# Minibinder mutations against Sigma-70 region 4

The target is Sigma-70, region 4 type 2, from Tetrasphaera.

Target sequence: MLIVVPEGGLVDAAEFDHWYAAAYPRLVAQLTALVGDRAEAQDCVQEAFVRAWDRKPTLESVGEQDAWIRTTAYRLAVSRWRRLRRGRELTAQGLRAPRDPLADSETRLDLLDVLQRLPLDQRRVIVLHYFADRSVAQIAAEIGVPEGTVKSRLHRARAGLAGVSEGSLR

Starting binder: PSYEELFDLVDETSELAREFIEEYRPSKEIAFAIYRHVRPAREAFIAAVIYGSISLEEALRAIEEAREAVVEIIEEAKRR

Folding the sequences together gives this model.
């Protein structure tokens, strides 16, 4: 749990700028763990902050403020993936796959790469719980599912990571 | 070091802090003291995972140190 003592919602540009400077690095890290690409995470988080400034949503705590940015950035990332996937599908039928410069049987696994192997719904809950320090109840409220669903997704996510991460050095 | 061990330690540290703060309702100063230990440990976790700037072993040690410090703060608060 992060201990935060906010006074309420955002009221002016100075308060917004202070919040942005304080929250941006942690939200980018959280989004990077989710999307697997730091530059994409930065873009989505930055756009989410622009939308927060434009809409000036009423958010009573830093937890609500962070969750709003995180949800908005997440939706932007998912929308971008759908557009990119449609474009790749149209071109992939007629084109060679790009070479992967990370020909990588010798590359050490790290947790970020392992997270990308999880289904998105499992990855999201593990990122919220471990990177954003959200309880099961807080995650359920943020993503709009029952707590039991969050618990089962966390369980499956951890099982999937255990199968890959524990001594899988080759 | 394993990712399971890392996740277990993060869970334990976060749960200790959260349970104490929710049930005991300590002063703001005690709550901030706990936060000052939990925040750097979470930053170490992120540094290892996202940035690769420290090893998994170094992150585990930092989180363990934070857990020990949080336990100490909680025990001290309860003696009063």
């Amino acid at each position: 749990m992060l201990i935060v003592v906010p006074e309420g919602g955002l009221v002016d540009a100075a308060e917004f700028d202070h919040w942005y400077a304080a929250a941006y690095p942690r939200l980018v890290a959280q989004l990077t763990a989710l999307v697997g690409d730091r530059a994409e995470a930065q873009d989505c988080v930055q756009e989410a902050f622009v939308r927060a400034w434009d809409r000036k949503p009423t958010l009573e705590s830093v937890g609500e403020q962070d969750a709003w940015i995180r949800t908005t950035a997440y939706r932007l990332a998912v929308s971008r993936w759908r557009r990119l996937r449609r474009g790749r599908e149209l071109t992939a039928q007629g084109l060679r796959a790009p070479r992967d410069p990370l020909a990588d049987s010798e590359t050490r696994l790290d947790l970020l790469d392992v997270l990308q192997r999880l289904p998105l719904d499992q990855r999201r809950v593990i990122v919220l719980h471990y990177f954003a320090d959200r309880s099961v109840a807080q995650i359920a409220a943020e993503i709009g599912v029952p707590e039991g669903t969050v618990k089962s997704r966390l369980h499956r996510a951890r099982a999937g990571l255990a199968g890959v991460s524990e001594g899988s050095l080759r | 070091p394993s990712y399971e061990e890392l996740f277990d330690l993060v869970d334990e540290t976060s749960e200790l802090a959260r349970e104490f703060i929710e049930e005991y309702r300590p002063s703001k100063e005690i709550a901030f003291a706990i936060y000052r230990h939990v925040r750097p440990a979470r930053e170490a976790f992120i540094a290892a995972v996202i940035y690769g700037s420290i090893s998994l072993e170094e992150a585990l040690r930092a989180i363990e140190e934070a857990r020990e410090a949080v336990v100490e703060i909680i025990e001290e608060a309860k003696r009063r």

All structures and binding effects described here are computed predictions, not laboratory measurements.

## Phe45Trp

Phe45, on the binder's second helix, rests against the target's Tyr130 and Phe131. Would swapping the starting design, our baseline, for the Phe45Trp variant improve binding?

Prediction: No, it is a setback. No reliable pose emerges, perhaps because the larger ring is hard to accommodate.

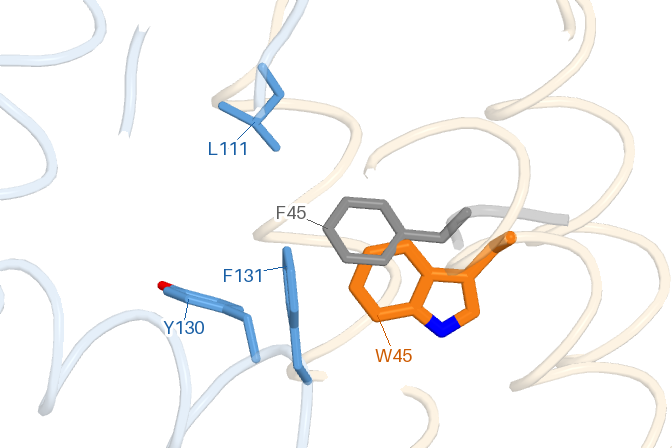
Phe45Trp near Leu111, Tyr130 and Phe131, with the old side chain gray, the new one orange and target residues blue. These views use one predicted model apiece and draw its polar contacts as dashes; a bond that most other predictions lack is treated as absent in the text.

## Glu4Leu, Phe7Met and Ala48Leu

On the binder's first helix, Glu4 forms a salt bridge with target Arg158, and Phe7 touches target Leu111, Ile126, Tyr130, Arg158 and Leu161. Ala48 has no steady contact. Do Glu4Leu, Phe7Met and Ala48Leu strengthen the binder's hold?

Prediction: Yes, and this variant becomes the baseline. Leu4 meets target Leu161 and Ala162, Met7 keeps its predecessor's partners except Arg158, and Leu48 grazes target Arg108. Added nonpolar packing may outweigh the lost salt bridge, though the three effects are not separated.

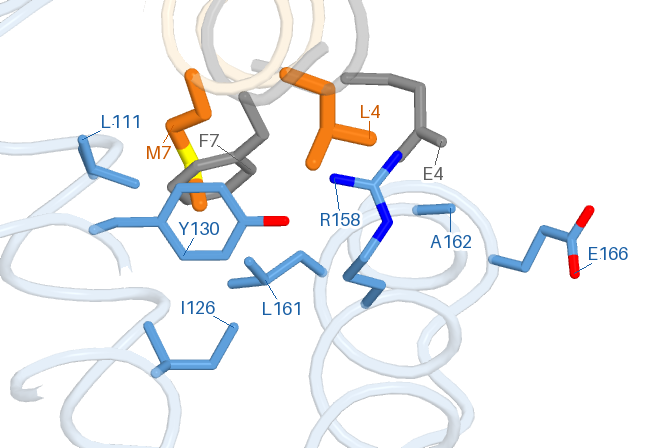
Phe7Met and Glu4Leu near target Ile126, Tyr130, Arg158, Leu161 and Ala162.

## Phe45Trp

The binder's Phe45 now lies against target Leu111 and Phe131. Can you tell me whether Phe45Trp affects binding in this baseline?

Prediction: It seems to: binding weakens sharply. The complex is again unresolved, leaving no contacts to explain the loss.

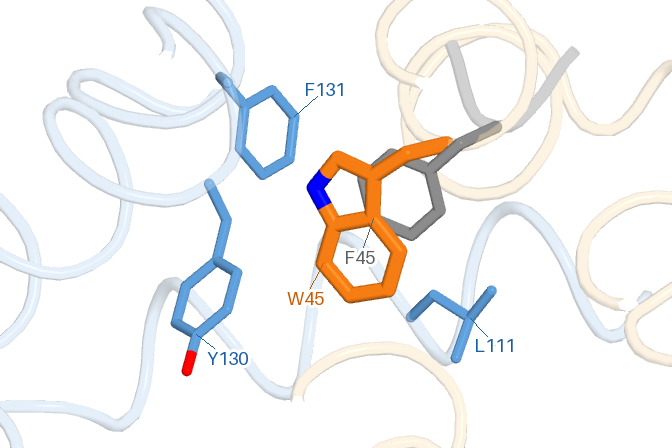
Phe45Trp near target Leu111, Tyr130 and Phe131.

## Arg18Ala, Leu48Lys, Tyr51Arg and Leu56Ile

The binder's Arg18 pairs with target Asp133 and touches Ser135. Its Tyr51 leans on target Arg38, while Leu48 and Leu56 brush target Arg108 and Thr107, respectively. Would dropping the variant with Arg18Ala, Leu48Lys, Tyr51Arg and Leu56Ile mean missing a better binder?

Prediction: No, binding declines. Ala18 and Ile56 lose contact, Lys48 meets target Thr107, and Arg51 only skims target Arg108. The lost salt bridge or new positive charge near target arginines could be responsible.

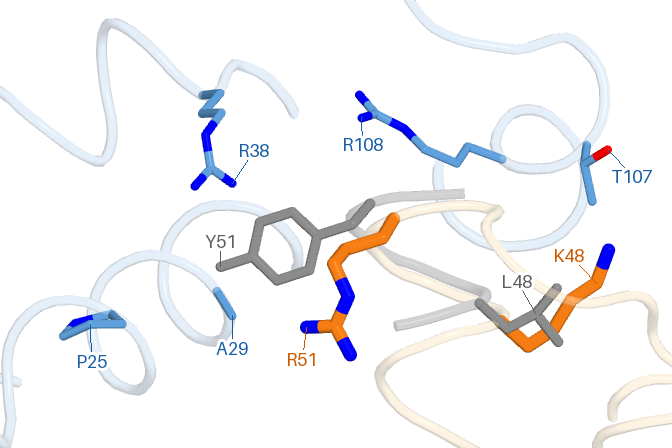
Tyr51Arg and Leu48Lys near target Arg38, Thr107 and Arg108.

## Asp8Phe

The binder's Asp8 forms a salt bridge with target Arg158. Would Asp8Phe improve on the baseline?

Prediction: No, it is a large setback. Phe8 reaches target Tyr130, but the binder's Leu4 and Met7 lose target Ala162 and Leu161, respectively. The charge pair probably helps seat the first helix.

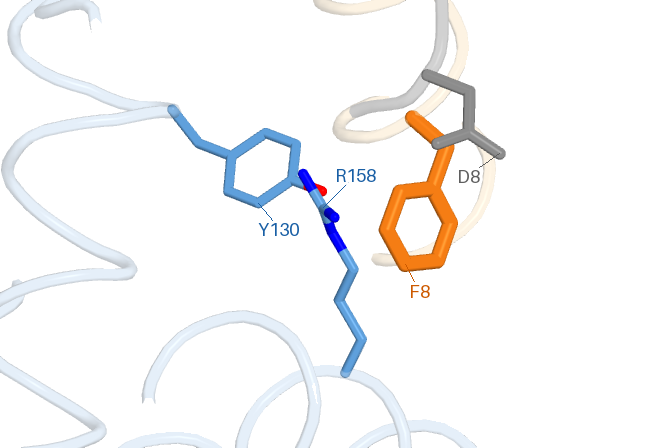
Asp8Phe near target Tyr130 and Arg158.

## Met7Gln, Ser14Thr, Tyr51Phe and Leu56Ile

The binder's Met7 nestles among target Leu111, Ile126, Tyr130 and Leu161. Its Tyr51 contacts target Arg38, and Ser14 and Leu56 lightly touch target Asp133 and Thr107. Do Met7Gln, Ser14Thr, Tyr51Phe and Leu56Ile tighten the grip?

Prediction: No, binding gets much weaker, with no dependable pose. A polar glutamine in a greasy pocket is a plausible cause, but any of the four may contribute.

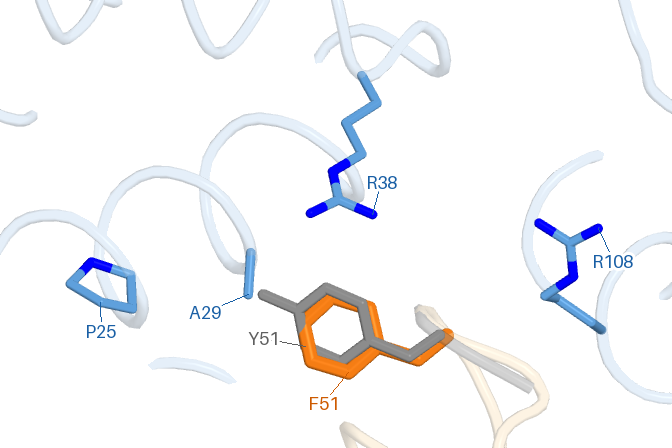
Tyr51Phe, overlaid on the baseline's pose, near target Pro25, Ala29, Arg38 and Arg108.

## Phe45Leu

The binder's Phe45 contacts target Leu111 and Phe131. Does Phe45Leu affect binding?

Prediction: It seems to: binding weakens. Leu45 keeps only target Phe131, which the binder's Ile50 no longer touches. Leucine probably fills this space less well than a flat aromatic ring.

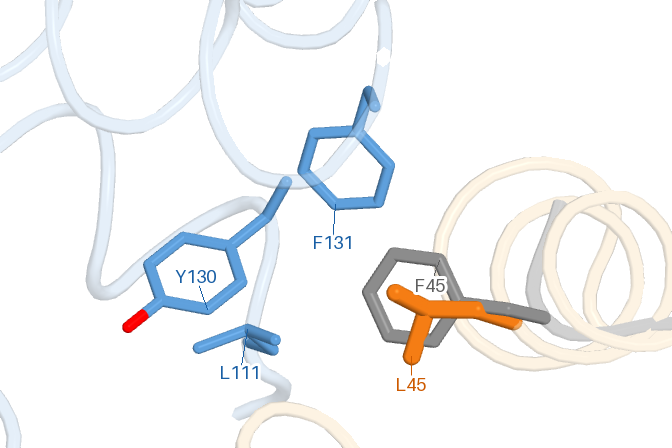
Phe45Leu near target Leu111, Tyr130 and Phe131.

## Asp11Phe, Arg18Gln and Val38Leu

The binder's Asp11 hydrogen-bonds to target His129 and touches Tyr130. Its Arg18 engages target Asp133 and Ser135, while Val38 has no steady partner. Would discarding the Asp11Phe, Arg18Gln and Val38Leu variant cost us a better binder?

Prediction: No, binding falls steeply, and the binder's placement is uncertain. Phenylalanine cannot supply that hydrogen bond, nor glutamine a salt bridge, so both losses may matter.

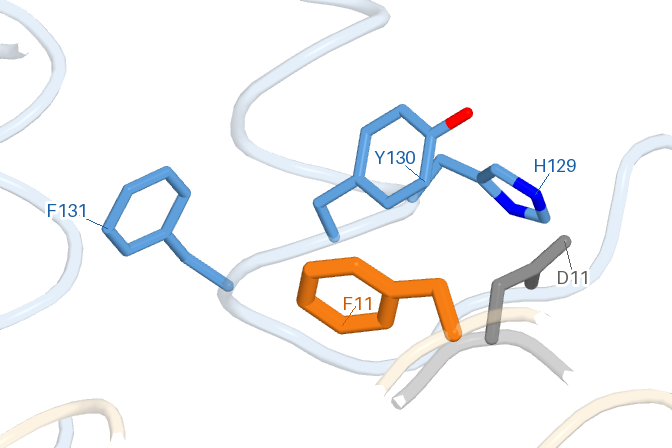
Asp11Phe near target His129, Tyr130 and Phe131.

## Met7Arg

The binder's Met7 occupies the pocket of target Leu111, Ile126, Tyr130 and Leu161. Would switching to Met7Arg be an improvement?

Prediction: No, it is a major setback, without a credible pose. Burying a positive charge among nonpolar residues, close to target Arg158, is likely costly.

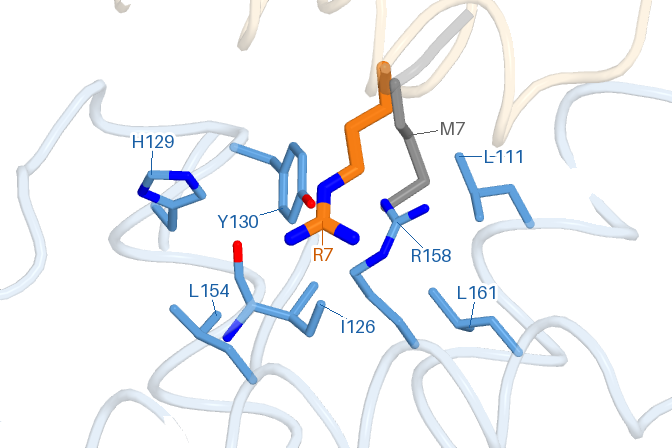
Met7Arg, overlaid on the baseline's pose, near target Leu111, Ile126, Tyr130, Arg158 and Leu161.

## Leu4Glu

The binder's Leu4 covers target Leu161 and Ala162. Does Leu4Glu, restoring the starting residue, strengthen binding?

Prediction: No, binding gets far weaker. Glu4 touches target Ala162 and makes a backbone hydrogen bond with Arg158, but loses Leu161 without regaining its salt bridge. This single reversal suggests the patch prefers a hydrophobic partner.

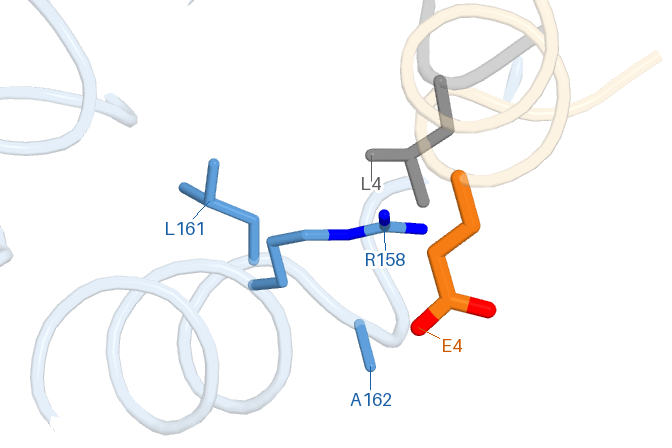
Leu4Glu near target Arg158, Leu161 and Ala162.

## Glu15Ala, Arg18Met and Phe45Tyr

The binder's Glu15 grazes target His129, Arg18 meets target Asp133 and Ser135, and Phe45 sits on target Leu111 and Phe131. Do Glu15Ala, Arg18Met and Phe45Tyr change binding?

Prediction: They seem to: it weakens greatly, and no trustworthy pose remains. Removing the salt bridge to target Asp133 or adding a hydroxyl to a nonpolar contact might explain it.

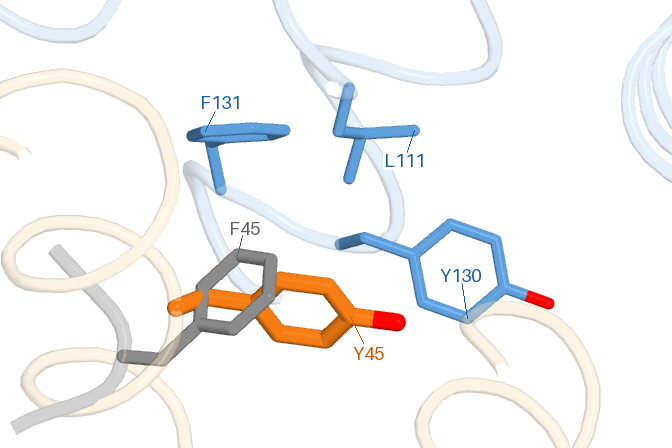
Phe45Tyr near target Leu111, Tyr130 and Phe131.

## Leu56Lys

Leu56, on the binder's third helix, just brushes target Thr107. If we skipped Leu56Lys, would we miss a better binder?

Prediction: Yes, it binds better and becomes the baseline. Lys56 lies against target Arg170 and hydrogen-bonds to its backbone. A long polar side chain may suit this edge of the interface.

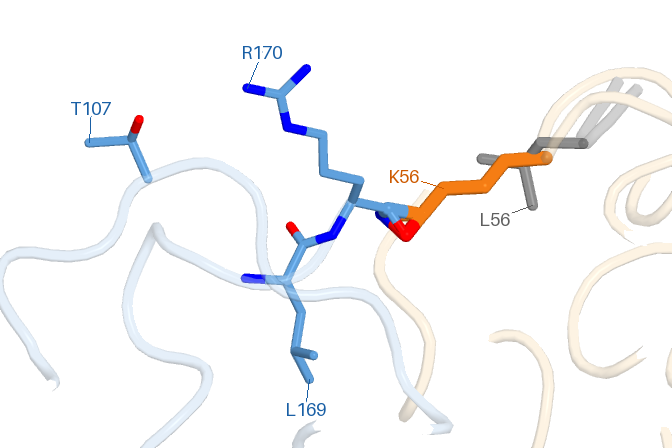
Leu56Lys near target Thr107, Leu169 and Arg170.

## Phe45Trp, Ile50Leu and Glu65Arg

The binder's Phe45 now touches target Leu111, Tyr130 and Phe131, and its Ile50 touches target Ala29, Thr32, Ala33 and Phe131. Glu65 has no steady contact. Would Phe45Trp, Ile50Leu and Glu65Arg improve on the baseline?

Prediction: No, they are a large setback. Trp45 and Leu50 both lose target Phe131, and Leu50 trades target Thr32 and Ala33 for Leu112. Arg65 stays unengaged. Disrupted packing around that target ring is a possible cause.

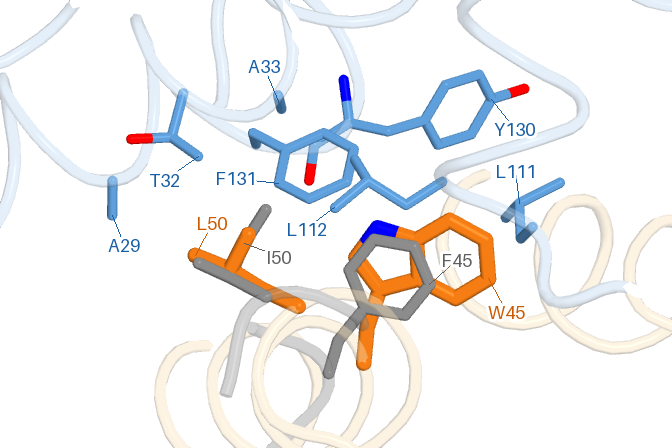
Ile50Leu and Phe45Trp near target Ala29, Leu111, Leu112, Tyr130 and Phe131.

## Phe45Trp

The binder's Phe45 still contacts target Leu111, Tyr130 and Phe131. Does Phe45Trp alone strengthen this baseline's hold?

Prediction: No, binding stays roughly where it was, and Phe45 is retained. Trp45 touches target Leu111 and Phe131 and hydrogen-bonds to the Tyr130 backbone. Tolerance for tryptophan apparently depends on the rest of the binder.

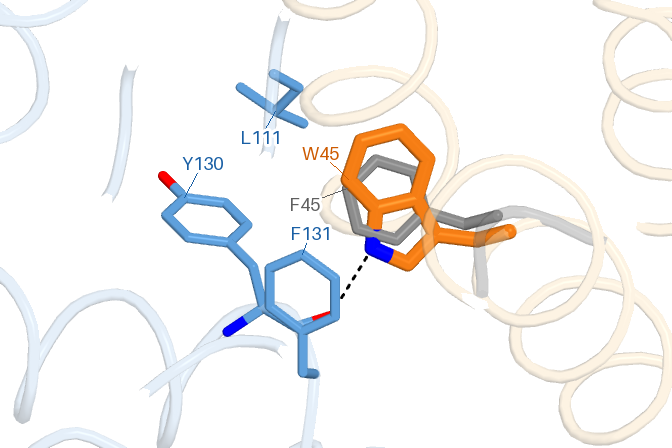
Phe45Trp near target Leu111, Tyr130 and Phe131.

## Ile50Leu

The binder's Ile50 fits against target Ala29, Thr32, Ala33 and Phe131. Does Ile50Leu by itself affect binding?

Prediction: It seems to: binding weakens. Leu50 gains target Leu112 but gives up Thr32 and Ala33. The binder's Arg42 also loses its hydrogen bond to the target's Tyr130 backbone, and Tyr51 leaves target Arg38. Different branching may unsettle the second helix in this background.

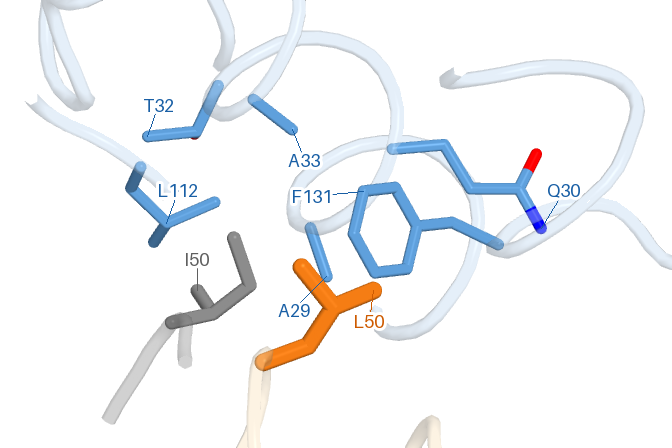
Ile50Leu near target Ala29, Thr32, Ala33, Leu112 and Phe131.

## Lys28Glu

Lys28, on the binder's second helix, has no steady target contact. Would leaving out Lys28Glu mean missing a better binder?

Prediction: Yes, it binds better and is the new baseline. Glu28 has no steady contact either, so contacts do not explain the gain. Overall charge or helix stability might.

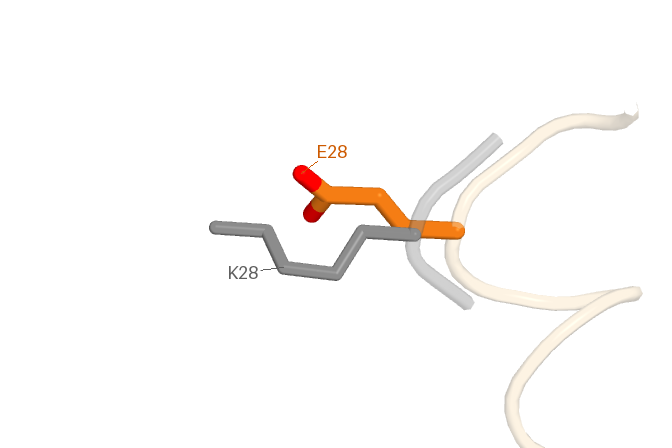
Lys28Glu, with no target residue close enough to draw.

## Leu9Arg, Val10Leu, Asp11Ser and Ile50Leu

The binder's Leu9 and Val10 lack steady contacts. Its Asp11 hydrogen-bonds to target His129 and touches Tyr130, while Ile50 meets target Ala29, Thr32, Ala33 and Phe131. Would Leu9Arg, Val10Leu, Asp11Ser and Ile50Leu improve on the baseline?

Prediction: Yes, and all four are carried forward. Ser11 preserves the hydrogen bond, Leu10 grazes target Tyr130, and Arg9 stays unengaged. Leu50 gains target Leu112 in place of Phe131, this time keeping Thr32 and Ala33. The binder's Ser14 and Tyr51 gain hydrogen bonds to target Asp133 and Arg38. The fit may improve collectively, with no single mutation earning the credit.

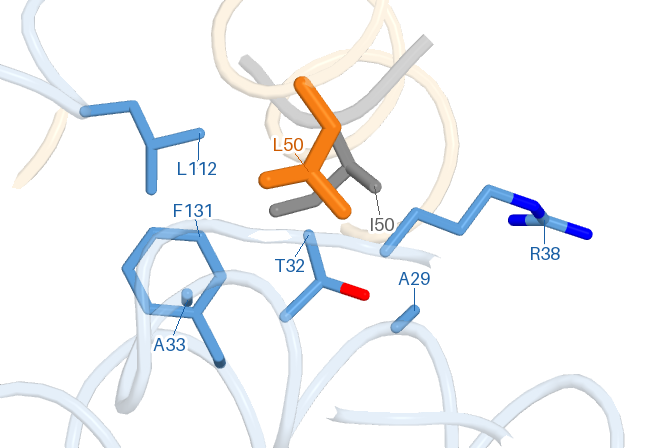
Ile50Leu near target Ala29, Thr32, Ala33, Leu112 and Phe131.

## Arg18Gln, Leu50Met and Tyr51Trp

The binder's Arg18 touches target Ser135, Leu50 covers target Ala29, Thr32, Ala33 and Leu112, and Tyr51 hydrogen-bonds to target Arg38. Do Arg18Gln, Leu50Met and Tyr51Trp strengthen binding?

Prediction: No, it gets weaker. Gln18 only skims target Ser135, Met50 loses target Ala33, and Trp51 rests on target Arg38 without the hydrogen bond. These small losses may add up.

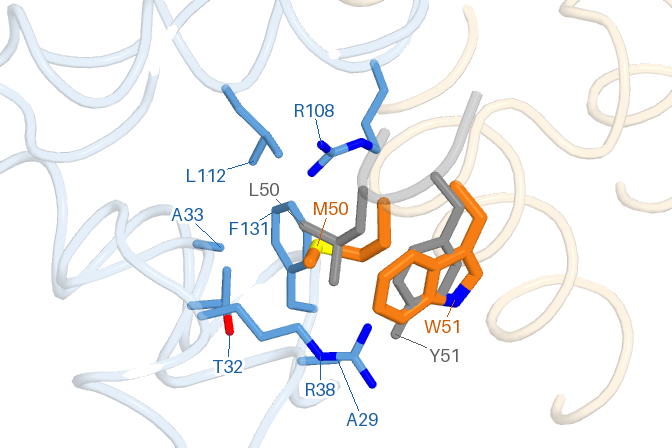
Leu50Met and Tyr51Trp near target Ala29, Thr32, Ala33, Arg38 and Leu112.

## What does this target want from a binder?

The best design carries Glu4Leu, Phe7Met, Leu9Arg, Val10Leu, Asp11Ser, Lys28Glu, Ala48Leu, Ile50Leu and Leu56Lys. It is predicted to bind far better than the start, with a confidently modelled interface.

Final binder: PSYLELMDRLSETSELAREFIEEYRPSEEIAFAIYRHVRPAREAFIALVLYGSISKEEALRAIEEAREAVVEIIEEAKRR

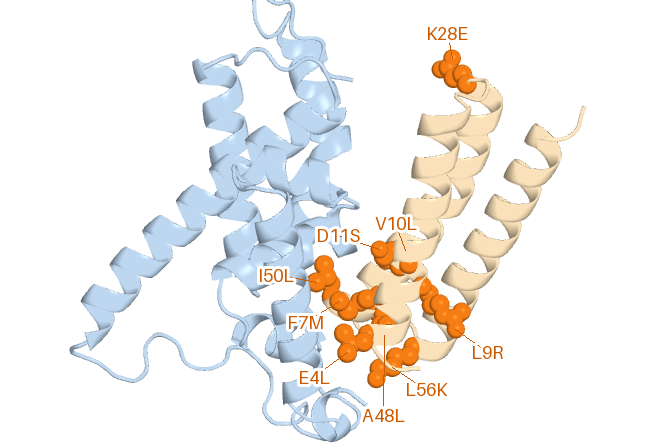
The final complex, with the target pale blue, the binder pale orange and side chains that differ from the start as orange spheres.

The predictions favor hydrophobic packing from two binder helices. On the first, Leu4 and Met7 cover target Ile126, Tyr130, Leu161 and Ala162. On the second, Phe45 and Val49 meet target Phe131, while position 50 takes a branched nonpolar residue against target Ala29, Thr32 and Ala33, with leucine's suitability depending on context.

Around this core, they favor matched polar partners: acidic Asp8 for target Arg158, a small hydrogen-bonding residue at 11 for target His129, Ser14 and Arg42 for target Asp133, and Tyr51 for target Arg38. Lys56 and Glu28 are each predicted to help, though neither has a steady final contact.

They disfavor glutamate at binder position 4, arginine at 7 and phenylalanine at 8, and no replacement tried improves on Phe45. Every variant replacing Arg18 also fares worse, though always alongside other mutations.